Mutating a minibinder against a DUF7662 domain

A tyrosine in a loop between helical stretches is the landmark of this site on the target, a DUF7662 domain-containing protein from Bacillaceae. The binder is a 92-residue minibinder. All structures and binding effects here are computed, and experiments might show something different.

Target sequence: MYNGKYYNLHEYLAKKKNEVSRLTLTLSEMEEIVGFKLPQSAYVYPAWWANENKGSHTHARSWLLAGWKTAEVKPGNQVTFFYYGN

Starting binder sequence: NNSDLPANSPERRRAIRSLRRQIRSVRREMPLHKRKRKALAAAAKSQAAGGHRYKGMTLAQVRRELDATINDEEGDRELLKAMQRQLRRLLQ

Co-folded model of the target and the binder:
């Protein structure tokens, strides 16, 4: 389904729904999952974390297509994901 | 979704102001990232050919920074598009 740059995050979250419905990750932990440094915009702009379902293989669609949405964003620190289902 | 906020609500007005501030900030940063990418790309090419270190960085460090800057530029473009769409919805 998701086939973009953030595929590893998509797959991680797709599996994580079997364990938890709420997940908090630091941006460093996200970088370990995706295997590359997140863009500066992820650290600076709350809007980077918006649940925008437009676009083709965006970072937001990586978690949205896995059935998760962001909440409780602390830019430069951590993000919380909640499972809502596909 | 901010488009679900009541018209003329304090929350909707705050969302609009915050979004406009973020848009201005991203636009201000985009040319800086472009210049940084061009400098790093030139540095990587020069160091791979035996040139001097760029800012004391190894070739591997330069390449990692180049990749990060490319990622920032891609992120800036996608983010700007998303923010502009969201602003349009809030202003309807």
């Amino acid at each position: 389904m998701y086939n973009g740059k953030y595929y590893n995050l998509h797959e991680y979250l797709a599996k994580k729904k079997n364990e938890v419905s709420r997940l908090t990750l630091t941006l460093s932990e996200m970088e370990e999952i995706v295997g590359f440094k997140l863009p500066q915009s992820a650290y600076v702009y709350p809007a980077w974390w918006a649940n925008e379902n437009k676009g083709s293989h965006t970072h937001a669609r990586s978690w949205l297509l896995a059935g998760w949405k962001t909440a409780e964003v602390k830019p430069g620190n951590q993000v919380t994901f909640f499972y809502y289902g596909n | 979704n901010n488009s679900d906020l009541p018209a003329n609500s304090p929350e909707r007005r705050r969302a609009i102001r915050s979004l406009r501030r973020q848009i201005r900030s991203v636009r201000r940063e985009m040319p800086l990232h472009k210049r940084k990418r061009k400098a790093l790309a030139a540095a990587a090419k020069s160091q791979a050919a035996g040139g001097h270190r760029y800012k004391g960085m190894t070739l591997a460090q330069v390449r990692r920074e180049l990749d990060a800057t490319i990622n920032d530029e891609e992120g800036d473009r996608e983010l700007l598009k998303a923010m502009q769409r969201q602003l349009r919805r809030l202003l309807q």

Each mutant is made from the working design, the best so far, and compared with it. Mutated positions always belong to the binder.

Mutant 1. D to F at position 72, in helix 2, reduces predicted binding. A small acidic side chain becomes a large aromatic one, but neither version can be placed reliably on the target, so contacts cannot explain the result.

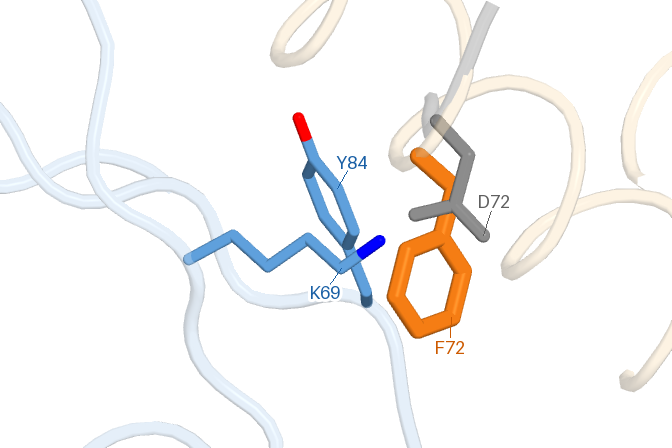
D to F at position 72, with the old binder laid onto the new pose, the old side chain gray, the new one orange, and target K69 and Y84 blue. Here and below, any dashes link polar atoms that lie close in one sampled model; the discussion ignores those that don't recur across predictions.

Mutant 2. With N to Y at position 71, also in helix 2, computed binding goes down. The docking is uncertain with either the amide or the ring, which leaves the cause open. The starting sequence remains the working design.

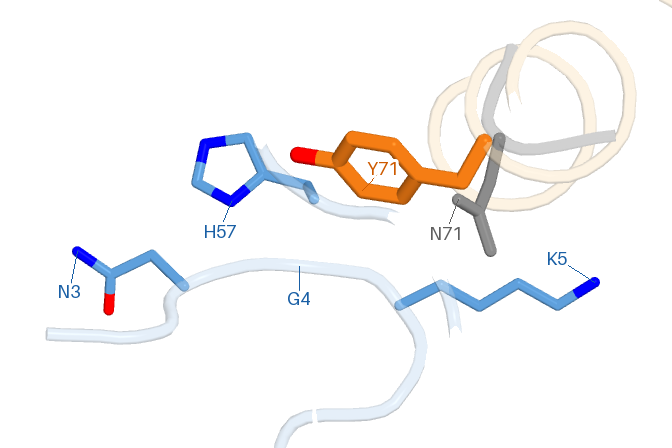
N to Y at position 71 with target N3, G4, K5 and H57, the old binder overlaid on the new pose.

Mutant 3. A to Q at position 68, in helix 2, greatly improves predicted binding. The binder now takes a defined position, with its Q68 hydrogen bonding to the backbone of target L38. An amide can engage exposed loop backbone in a way that alanine's methyl cannot, which plausibly helps locate the helix. Q68 is carried forward.

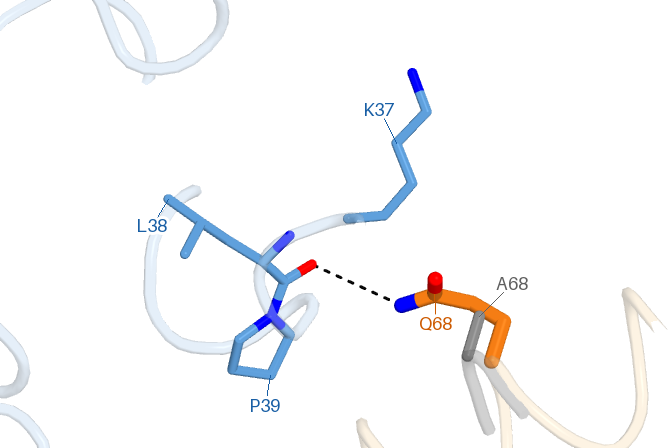
A to Q at position 68 with target K37, L38 and P39.

Mutant 4. L to V at position 19, in helix 1, gives much lower predicted affinity. The leucine only grazes target A47, and valine makes no lasting contact. The hydrogen bond from the backbone of binder V26 to target Y45 also disappears. Such a large penalty suggests that leucine also supports the packing or placement of helix 1.

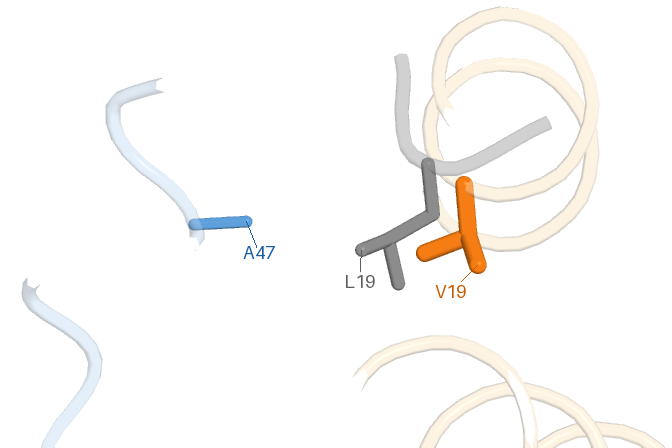
L to V at position 19 with target A47.

Mutant 5. After G to L at position 75, in helix 2, computed binding goes down sharply. Glycine lies just against target P39 and S41, whereas the leucine mutant has no dependable docking. The helix probably passes too close to the target here to admit a bulky side chain.

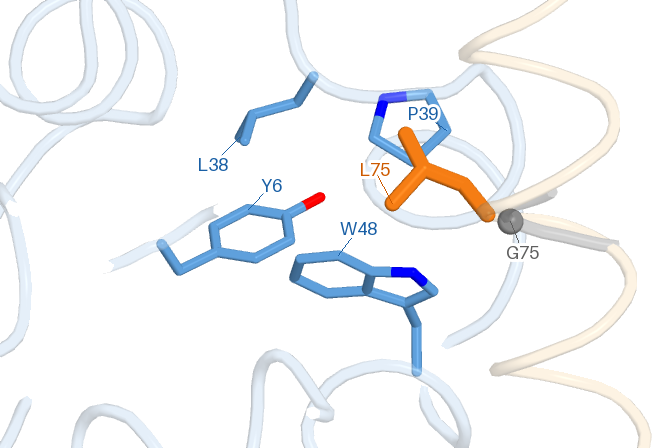
G to L at position 75, laid onto the earlier pose, with target Y6, L38, P39 and W48.

Mutant 6. D to S at position 72 lowers predicted affinity. Aspartate hydrogen bonds to the backbone of target Q40, while serine, presumably too short, holds no stable contact. Binder N71 also loses its hydrogen bonds to target K5 and the K37 backbone. New packing of binder M83 against target Y45 apparently does not compensate.

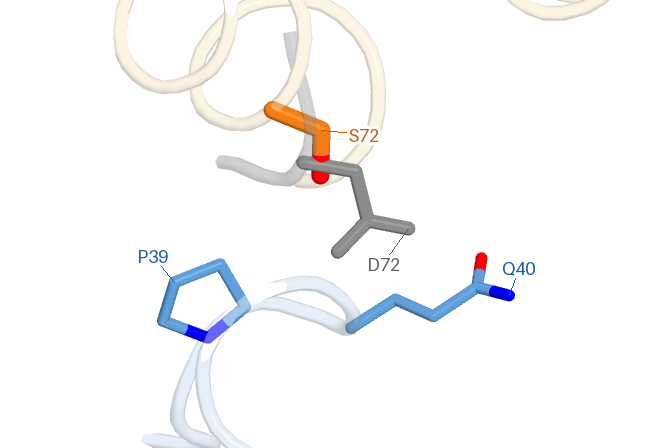
D to S at position 72 with target P39 and Q40.

Mutant 7. R to Y at position 85, in helix 2, leaves predicted binding essentially unchanged. Arginine forms a salt bridge with target E52 and rests against target K54, and tyrosine lies against both. The ring's packing may make up for the lost charge pair. The working design keeps R85.

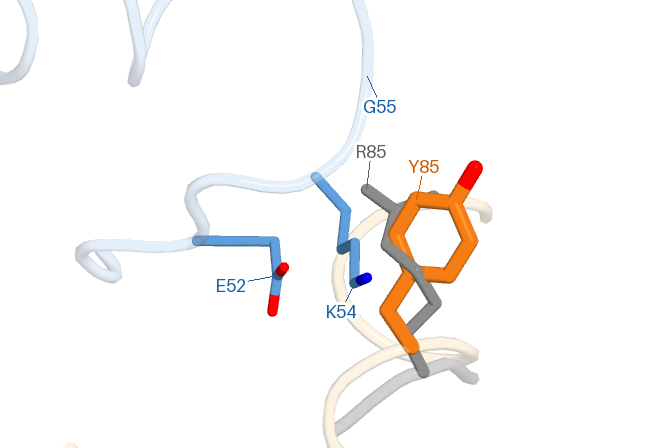
R to Y at position 85 with target E52, K54 and G55.

Mutant 8. D to A at position 76 and A to V at position 82, both in helix 2, together improve predicted binding. Position 76 trades a hydrogen bond to target S41 for a light touch, while position 82 still meets target E52, now with more nonpolar surface. Binder L79 gains contact with target S41, and binder E29 packs against and hydrogen bonds to target Y45. Hydrogen bonds are lost from binder Q22 to the target A47 backbone and from the binder V26 backbone to target Y45. The helices seem to settle differently, though neither mutation can take the credit alone. Both are carried forward.

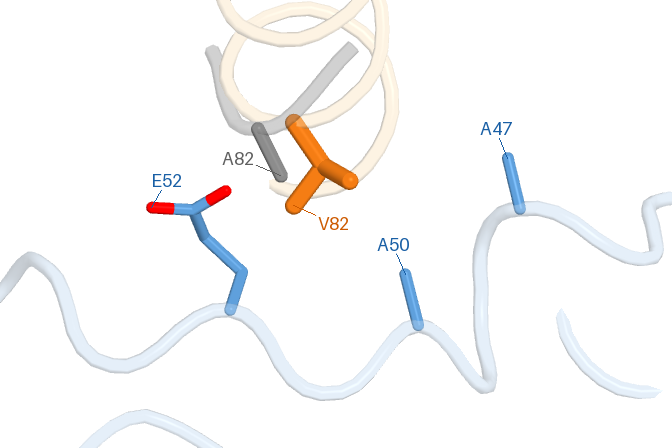
A to V at position 82 with target A47, A50 and E52.

Mutant 9. Pairing A to I at position 76 with V to A at position 82 sends computed binding down. Isoleucine only brushes target S41, as alanine does, and position 82 nearly loses touch with target E52. Binder Q22 and V26 regain their earlier hydrogen bonds, binder R85 swaps packing for a salt bridge with target E52, and binder L79 leaves target S41. Looser packing may be responsible, but the two mutations are not separated.

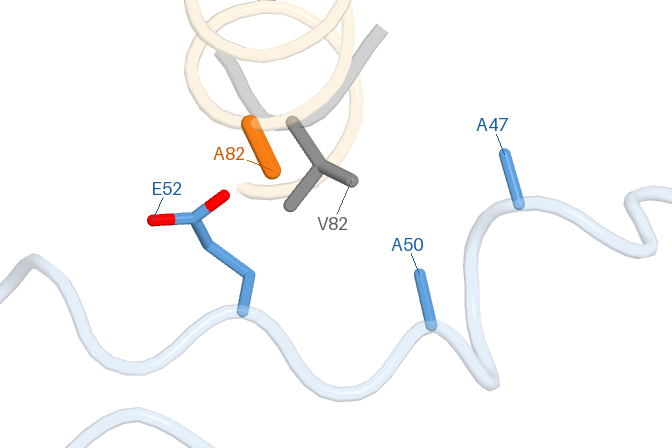
V to A at position 82 with target A47, A50 and E52.

Mutant 10. With E to G at position 78, in helix 2, predicted affinity is lower. Glutamate leans on target T58, and glycine has no side chain to replace that contact. Glycine's flexibility may also weaken the helix.

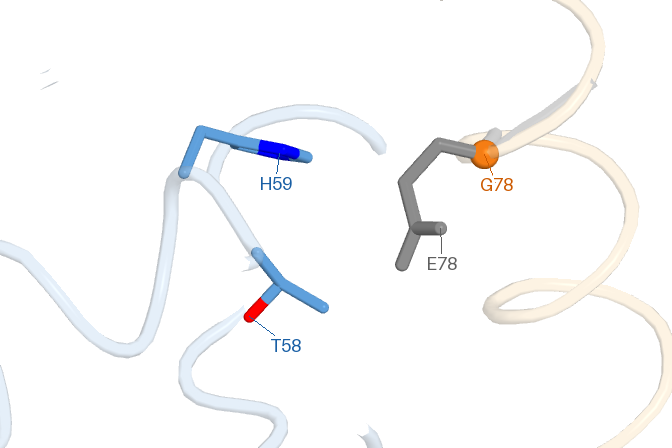
E to G at position 78 with target T58 and H59.

Mutant 11. V to L at position 26, in helix 1, together with N to L at position 71 reduces predicted binding. Binder L26 still sits against target Y45 and adds a backbone hydrogen bond to it. Binder L71 keeps contact with target P39 and reaches F36, but cannot make asparagine's hydrogen bonds to target K5 and the K37 backbone. Elsewhere in the binder, the Q22 hydrogen bond and R85 salt bridge return, while L79 parts from target S41. The lost polar contacts are a plausible cause, although position 26 may contribute.

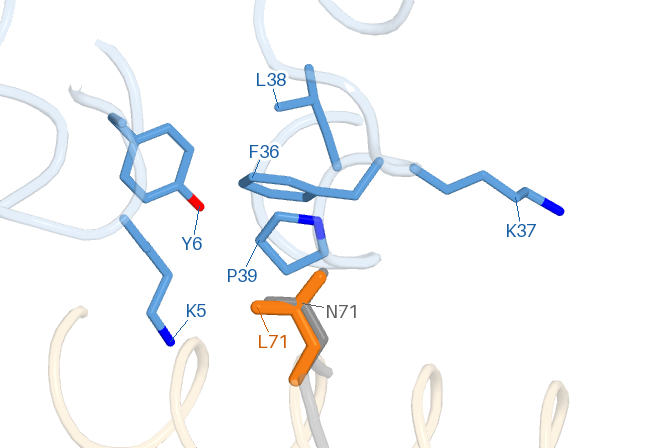
N to L at position 71 with target K5, Y6, F36, K37, L38 and P39.

Mutant 12. R to K at both positions 85 and 89, in helix 2, gives lower predicted affinity. Position 85 stays against target E52 but loses target K54, and the salt bridge from position 89 to E52 fades to a glancing contact. Since charge is preserved, arginine's reach and broad guanidinium group probably matter at one or both positions.

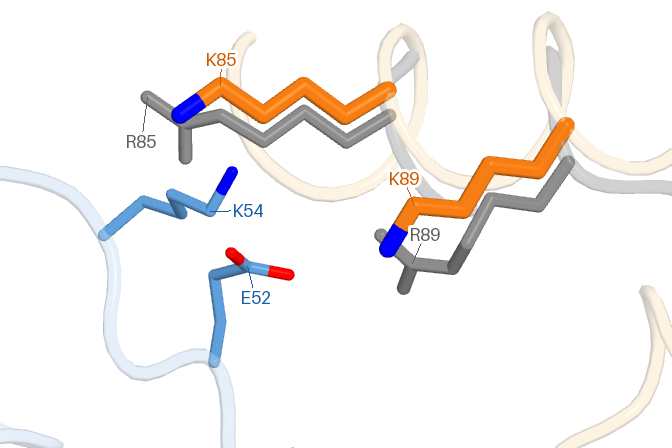
R to K at positions 85 and 89 with target E52 and K54.

Mutant 13. When D to G at position 72 is combined with R to E at position 85, predicted binding is greatly reduced. The binder docks differently: position 72 loses its hydrogen bond to the target Q40 backbone and instead skims target Y83, Y84 and G85. Position 85 leaves target E52 and K54 without finding a stable partner. Losing the aspartate and bringing a negative charge toward target E52 could both disfavor the earlier arrangement.

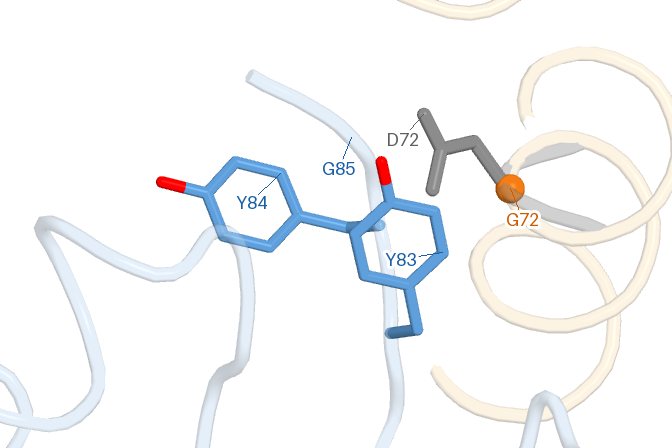
D to G at position 72 with target Y83, Y84 and G85, the old binder overlaid on the new pose.

Mutant 14. N to Q at position 71 plus L to K at position 79, both in helix 2, drives computed binding far down. In the working design, N71 hydrogen bonds to target K5 and the K37 backbone, and L79 nestles among target S41, Y45, A47 and W48. The mutant cannot be positioned with confidence. A charge in that largely nonpolar patch is probably costly, and the longer amide may also fit poorly.

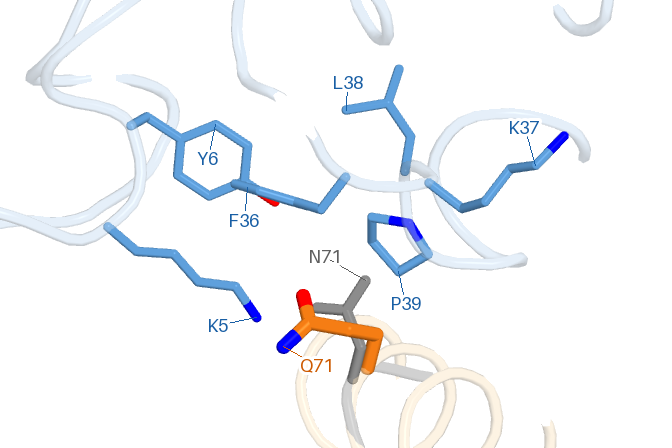
N to Q at position 71, laid onto the earlier pose, with target K5, Y6, F36, K37, L38 and P39.

Mutant 15. With A to V at position 76, predicted affinity stays about level. Either side chain makes only marginal contact with target S41. Binder E78 gains packing against target H59, while binder Q22 and S25 lose theirs against target Y45, and these shifts may cancel. A76 stays in the working design.

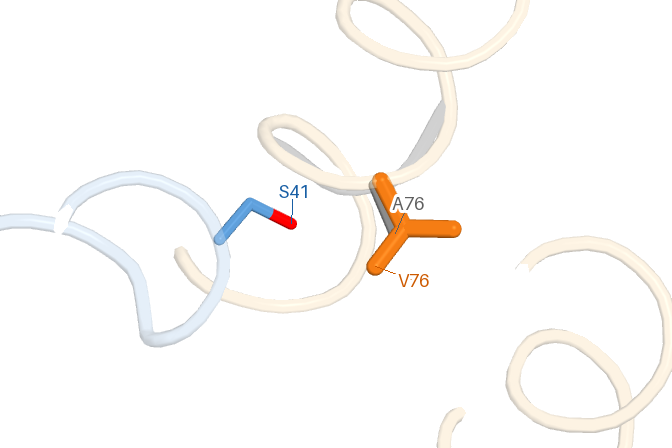
A to V at position 76 with target S41.

Mutant 16. L to V at position 79 makes computed binding go up. Valine keeps leucine's contacts with target S41, Y45, A47 and W48. Binder E78 now reaches target H59, binder V82 reaches target A47, and binder R85 exchanges packing for a salt bridge with target E52. The smaller side chain may let helix 2 sit closer. V79 is kept.

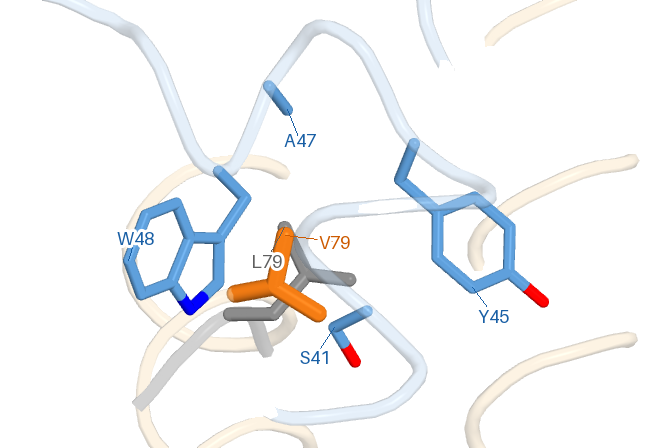
L to V at position 79 with target S41, Y45, A47 and W48.

Mutant 16 is the best design overall, differing from the start by Q68, A76, V79 and V82. Its predicted affinity is much higher, and its interface is modelled with confidence.

Final binder sequence: NNSDLPANSPERRRAIRSLRRQIRSVRREMPLHKRKRKALAAAAKSQAAGGHRYKGMTLAQVRRELDQTINDEEGAREVLKVMQRQLRRLLQ

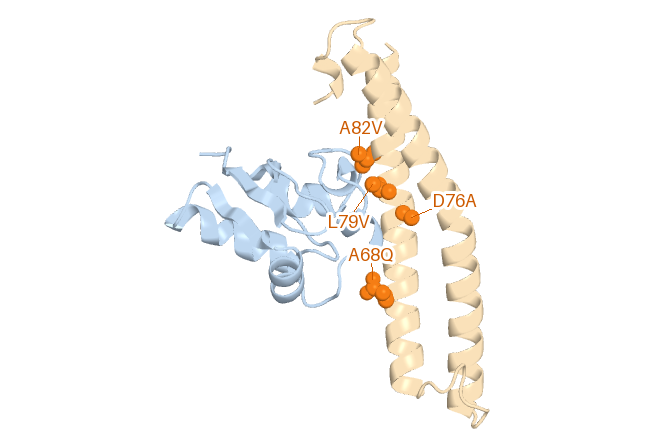
The whole final complex, with the target pale blue, the binder pale orange, and side chains that differ from the start as orange spheres.

The predictions favor a compact nonpolar center flanked by polar contacts. On the binder, valine at 79 fits against target S41, Y45, A47 and W48, with V82 and M83 extending the packing. From helix 1, binder Q22, S25, V26 and E29 gather around target Y45, and leucine is preferred to valine at 19. At one flank, the target's backbone suits hydrogen-bonding side chains: binder N71 for target K37 and binder D72 for target Q40, while binder E74 pairs with target K5. Glutamine at 68 is strongly favored over alanine, although its hydrogen bond is not among the final contacts. At the other flank, binder R85 and R89 pair with target E52, with tyrosine tolerated at 85, and binder E78 covers target T58 and H59. Alanine or valine serves at 76.

The predictions argue against bulk at 75, glycine at 78, and replacing binder N71 or D72. Lysine at 79, glutamate at 85 and paired lysines at 85 and 89 also look unfavorable, though that evidence comes only from double mutants.